# Nanobody design against a bacterial NUDIX hydrolase

The target is a bacterial NUDIX hydrolase, or possibly one domain of it, from a family that typically cleaves nucleoside diphosphate derivatives. Its site combines strands, a helix and nearby loops. The binder is a 119-residue nanobody, numbered sequentially rather than by an antibody scheme. All structures and binding effects here are computed, not measured.

Target sequence: MTNEILHNEKYLQLKAYVRENGTKWVYAHRPNAKDIAVIVPVVKKEDGEYVLFLITKRPPIFSENRAKYCLELPAGLVGDVNKDEDILEAIKRELAEESGYIADKIKICSKKVSSSAGMTSETSTIALACIDGLKEHKEPTDNDGGVICQRKLVKKEDVFEFIKDFELQGNAIGAQTLSGLFYYFFGK

Starting nanobody: EVQLVESGGGLVQPGGSLRLSCAASGFTFRFYDMSWVRQAPGKGLEWVSYIESYGGTKNYADSVKGRFTISRDNSKNTLYLQMNSLRAEDTASYYCARERIYGTGPDVWGQGTLVTVSS

The target's helix presents acidic Asp158, Glu161 and Asp165 alongside Phe162, Phe166 and Gln169. Its strands supply Tyr50, Ile55 and the stretch from Cys149 to Lys155, while Tyr69 and Asn171 lie in loops.

Replacements are always in the nanobody. Each mutant is built on, and compared with, the best design so far, called the baseline.

## D33Q/I101V

Predicted binding is weaker for D33Q/I101V. In the baseline, Asp33 in CDR1 forms a salt bridge with target Lys152, and the backbone of Ile101 in CDR3 hydrogen-bonds to target Gln150. Glutamine removes the charge and valine shortens the side chain, but the mutant cannot be placed reliably, so neither can be singled out.

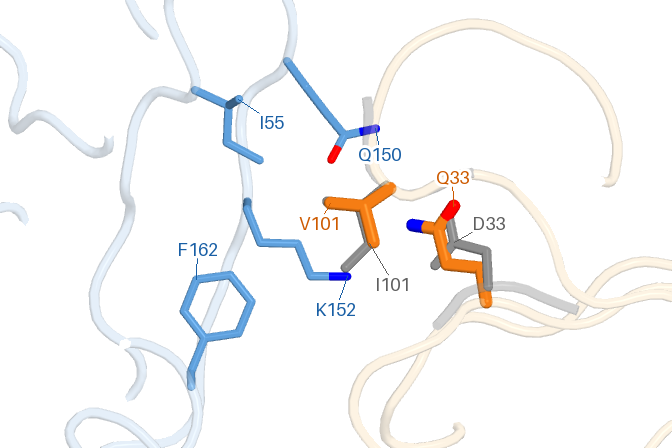
D33Q/I101V near target Ile55, Gln150, Lys152 and Phe162, with old side chains gray, new ones orange and target residues blue. Throughout, dashed lines are the polar contacts of just the one model drawn; the text counts only contacts that most of the models share.

## S53P/Y102H

S53P/Y102H comes out far behind in the prediction, with no dependable pose. Ser53 in CDR2 hydrogen-bonds to target Lys152, while Tyr102 in CDR3 rests against target Ile55, Tyr69 and Phe166 and hydrogen-bonds to Gln169 and Asn171. Proline lacks a hydroxyl and constrains the backbone, and histidine has less reach than tyrosine. Either could contribute.

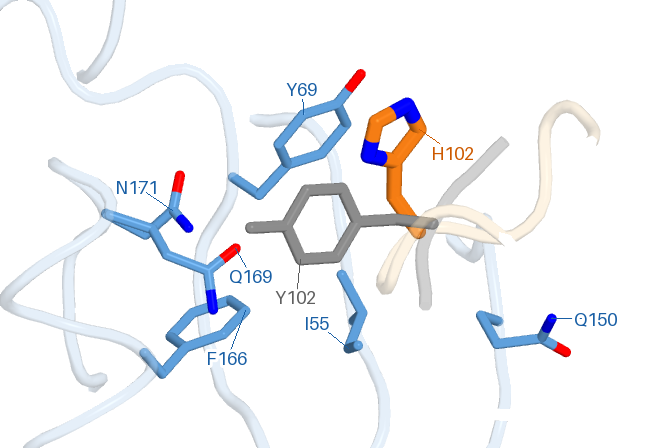
Y102H with target Ile55, Tyr69, Phe166, Gln169 and Asn171.

## T28I/G56M

Predicted affinity is higher with T28I/G56M, which becomes the baseline. In CDR1, Thr28 only grazes target Glu161 and Asp165, whereas Ile28 lies against them. In CDR2, Gly56 has no lasting contact, whereas Met56 reaches target Lys45, Tyr50 and Leu153. The added nonpolar surface probably helps, since even charged residues have carbon stems to cover, though the credit cannot be divided.

Elsewhere, the binder's Tyr102 gains a backbone hydrogen bond with target Tyr69 and packing against Gln169. The Asp33 salt bridge and the Ile101 backbone bond disappear.

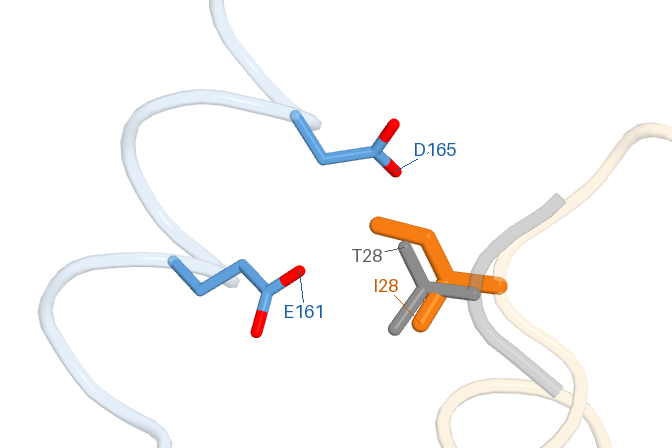
T28I beside target Glu161 and Asp165.

## F31I/Y54F

F31I/Y54F ranks far lower and has no reliable placement. Phe31 in CDR1 covers target Asp158, Glu161 and Phe162, and its backbone hydrogen-bonds to Lys152. Tyr54 in CDR2 sits against target Tyr50, Val154 and Lys155, hydrogen-bonding to Asp158 and the Lys155 backbone. Losing the ring at 31, the hydroxyl at 54, or both may explain the drop.

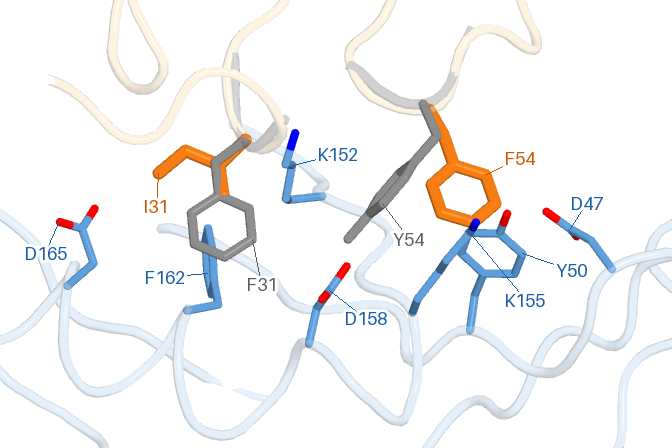
F31I/Y54F laid onto the baseline's pose, with target Tyr50, Lys152, Lys155, Asp158 and Phe162.

## D33Y

With D33Y, predicted binding is weaker. Asp33 only brushes target Lys152 in this baseline, and Tyr33 finds no consistent partner. The binder's Ile101 regains its backbone bond to target Gln150, but Tyr102 loses its packing against Ile55 and Phe166 and its backbone bond with Tyr69. The bulky ring may be displacing CDR3.

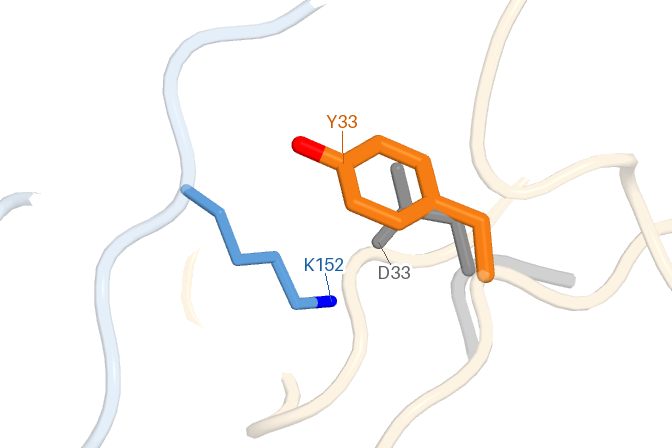
D33Y near target Lys152.

## R30I

R30I lowers predicted affinity. Arg30 in CDR1 lies along target Asp158 and forms salt bridges with it and Glu161, while Ile30 scarcely reaches Asp158. The binder's Tyr102 also loses its backbone bond with target Tyr69. This acidic face of the helix appears to favor a long, positive side chain.

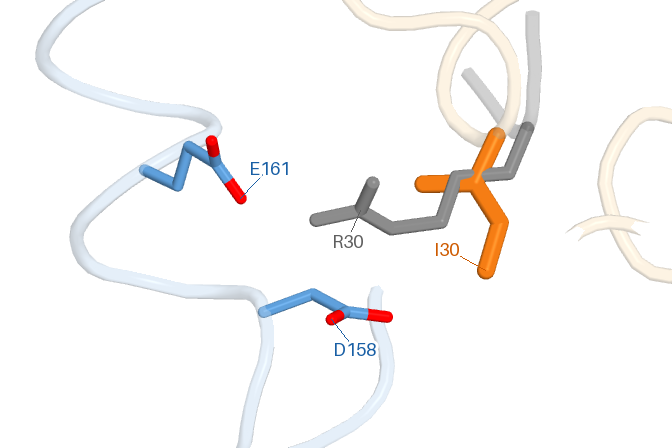
R30I opposite target Asp158 and Glu161.

## Y102H

Alone, Y102H ranks about level with the baseline and is not kept. His102 still lies against target Tyr69 and hydrogen-bonds to it, but gives up the tyrosine's contacts with Ile55, Phe166 and Gln169. The salt bridge from binder Asp33 to target Lys152 returns, perhaps compensating. This tolerance points toward proline as the problem in S53P/Y102H, although that mutant has a different baseline.

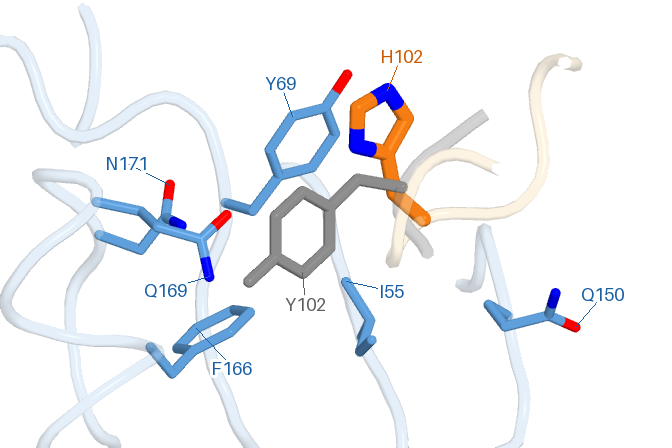
Y102H among target Ile55, Tyr69, Phe166 and Gln169.

## D33N

Predicted binding is essentially unchanged by D33N, so the baseline stays. Asp33 skims target Lys152, and Asn33 skims both Lys152 and Gln150. The binder's Ile101 recovers its backbone bond to Gln150. Set beside the glutamine and tyrosine mutants, this suggests that small size matters more than charge at 33.

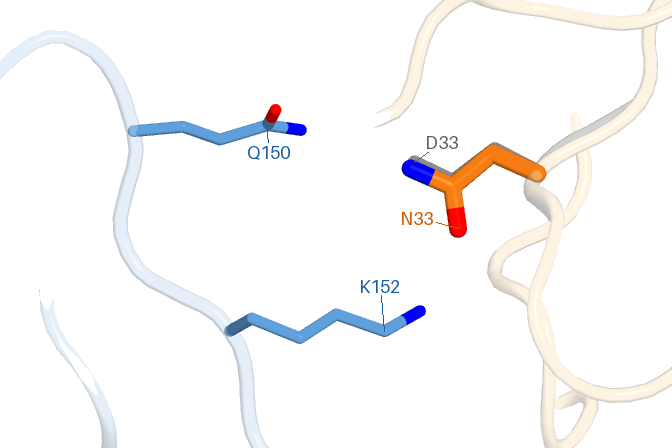
D33N near target Gln150 and Lys152.

## R30T/G103S

R30T/G103S comes out behind in the prediction. Thr30 loses the arginine's salt bridges to target Asp158 and Glu161, keeping only a glancing contact with Asp158. In CDR3, Ser103 merely grazes target Gln150, to which the Gly103 backbone hydrogen-bonds. The backbone bond between binder Tyr102 and target Tyr69 also goes. The resemblance to R30I implicates the lost charge, without clearing serine.

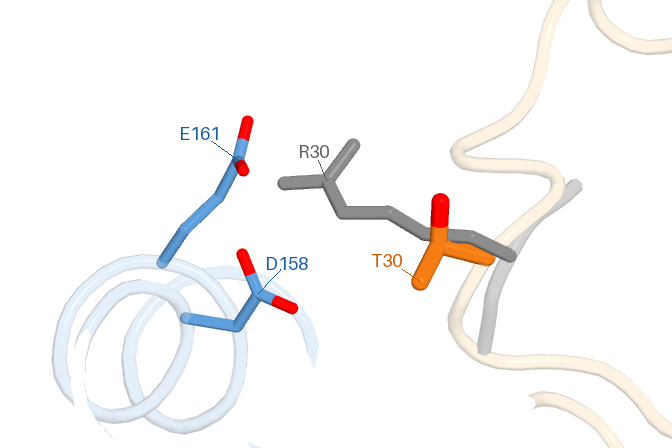
R30T facing target Asp158 and Glu161.

## R30K/I101L

Predicted binding is stronger for R30K/I101L, and it becomes the baseline. Lys30 preserves the arginine's packing and its salt bridges to target Asp158 and Glu161. Ile101 only brushes target Ile55, Gln150 and Phe162, whereas Leu101 settles against Ile55, Lys152 and Phe162. The binder's Tyr102 trades packing against target Gln169 for a hydrogen bond to Asn171.

Leucine branches farther from the backbone and may fit this largely nonpolar patch better, but neither replacement is tested alone.

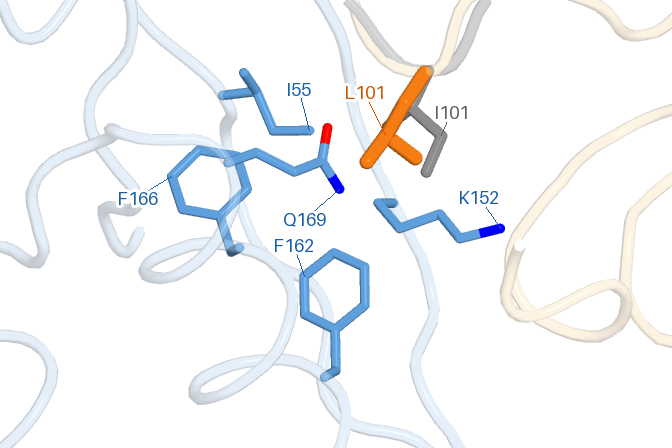
I101L with target Ile55, Lys152 and Phe162.

## F31L/Y54W

Predicted affinity is much lower for F31L/Y54W, whose pose is uncertain. Leucine removes the ring that Phe31 lays over target Asp158, Glu161 and Phe162. Tryptophan is bulkier than Tyr54 and lacks its hydroxyl, the likely link to target Asp158 and the Lys155 backbone. As with F31I/Y54F, hydrophobic character alone seems insufficient for this pair of positions.

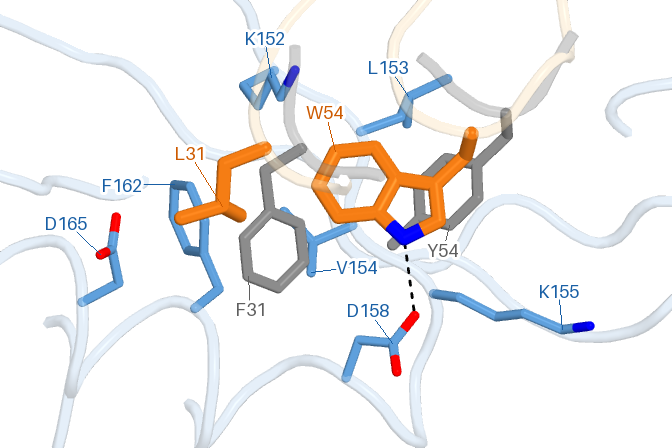
F31L/Y54W with target Lys152, Val154, Lys155, Asp158 and Phe162.

## K30V/Y54E

K30V/Y54E falls far behind in the prediction, again without a trustworthy pose. Valine cannot replace the salt bridges from Lys30 to target Asp158 and Glu161. Glutamate removes the Tyr54 ring from target Tyr50, Val154 and Lys155 and would bring negative charge near Asp158. Together they probably spoil the charge match with the helix.

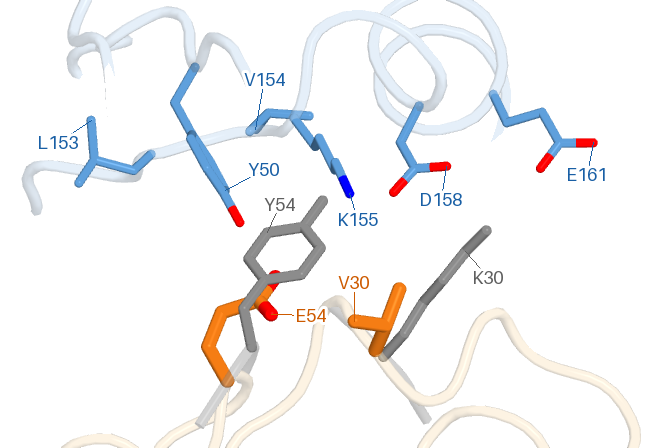
K30V/Y54E with target Tyr50, Val154, Lys155, Asp158 and Glu161.

## R100S

R100S ranks higher and is carried forward as the baseline. At this CDR3 position, arginine and serine alike make only marginal contact with target Gln150, so direct contacts do not explain the gain. The binder's Asp33 regains its salt bridge to target Lys152, while Leu101 loses its packing against that lysine. Removing a positive charge may free Asp33 to pair with the target.

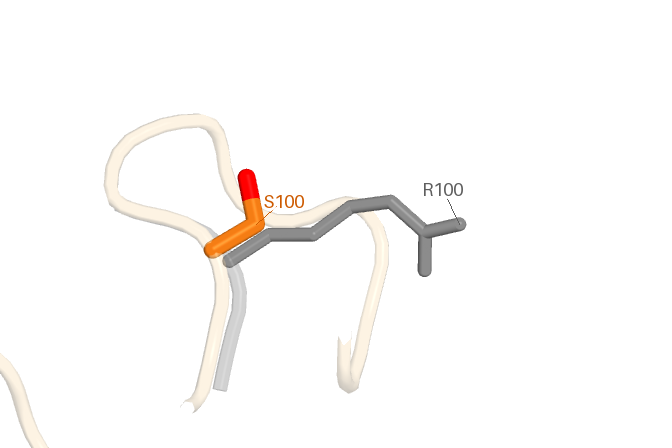
R100S, with no target residue close enough to be drawn.

## Y54Q/G103S

Y54Q/G103S weakens predicted binding. Gln54 retains packing against target Tyr50 but loses the tyrosine's packing and hydrogen bonds at Val154, Lys155 and Asp158, and binder Met56 slips off target Leu153. Gly103 only skims target Cys149 and Gln150 in this baseline, whereas Ser103 makes a backbone hydrogen bond to Gln150. The binder's Leu101 gains contact with target Ile55 and Lys152. The losses around position 54 seem to outweigh these gains.

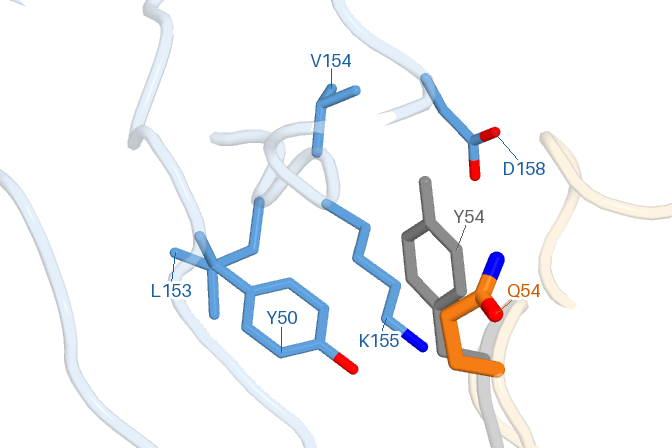
Y54Q with target Tyr50, Leu153, Val154, Lys155 and Asp158.

## G103H

G103H leaves predicted affinity about the same and is not adopted. His103 makes a backbone hydrogen bond to target Gln150, which Gly103 only grazes. The binder's Leu101 gains packing against target Ile55 and Lys152, while Tyr54 loses its packing against Asp158. There appears to be room at 103, but filling it brings no net benefit here.

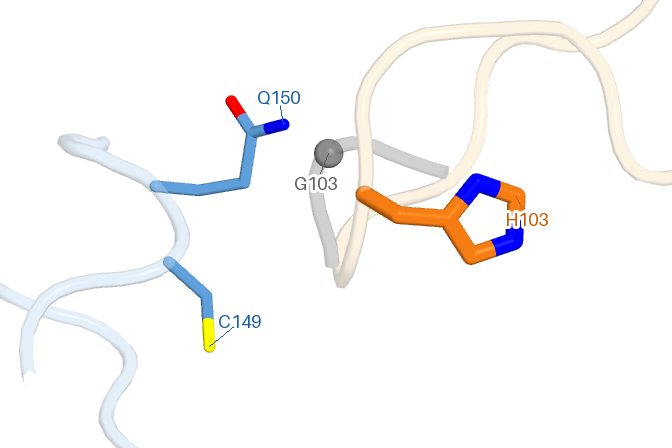
G103H beside target Cys149 and Gln150.

## The resulting design

The best design carries T28I/R30K/G56M/R100S/I101L. It ranks far higher than the starting nanobody, and its interface is modelled with confidence.

Final nanobody: EVQLVESGGGLVQPGGSLRLSCAASGFIFKFYDMSWVRQAPGKGLEWVSYIESYGMTKNYADSVKGRFTISRDNSKNTLYLQMNSLRAEDTASYYCARESLYGTGPDVWGQGTLVTVSS

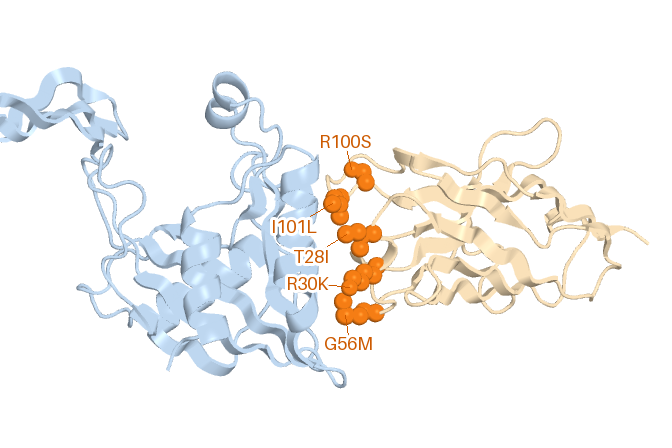
The whole final complex, with the target pale blue, the binder pale orange and side chains that differ from the start as orange spheres.

## What this target wants from a binder

The predictions favor a long, positive side chain at binder position 30, facing target Asp158 and Glu161. They also favor keeping Phe31 over the helix and Tyr54 between target Tyr50, Lys155 and Asp158. Every mutant altering either ring ranks lower, though each carries another replacement too.

Around this core, the favored design has nonpolar side chains: Ile28 against target Glu161 and Asp165, Met56 against Lys45, Tyr50 and Leu153, and Leu101 against Phe162. The binder's Asp33 and Ser53 engage target Lys152, and Tyr32 hydrogen-bonds to Gln169. Its Tyr102 spans target Ile55, Tyr69 and Phe166, although histidine is tolerated there. Serine is preferred to arginine at 100, and position 103 shows no gain over glycine.

The predictions argue against short, uncharged residues at 30, a bulky ring at 33, giving up the aromatic pair at 31 and 54, and probably proline at 53.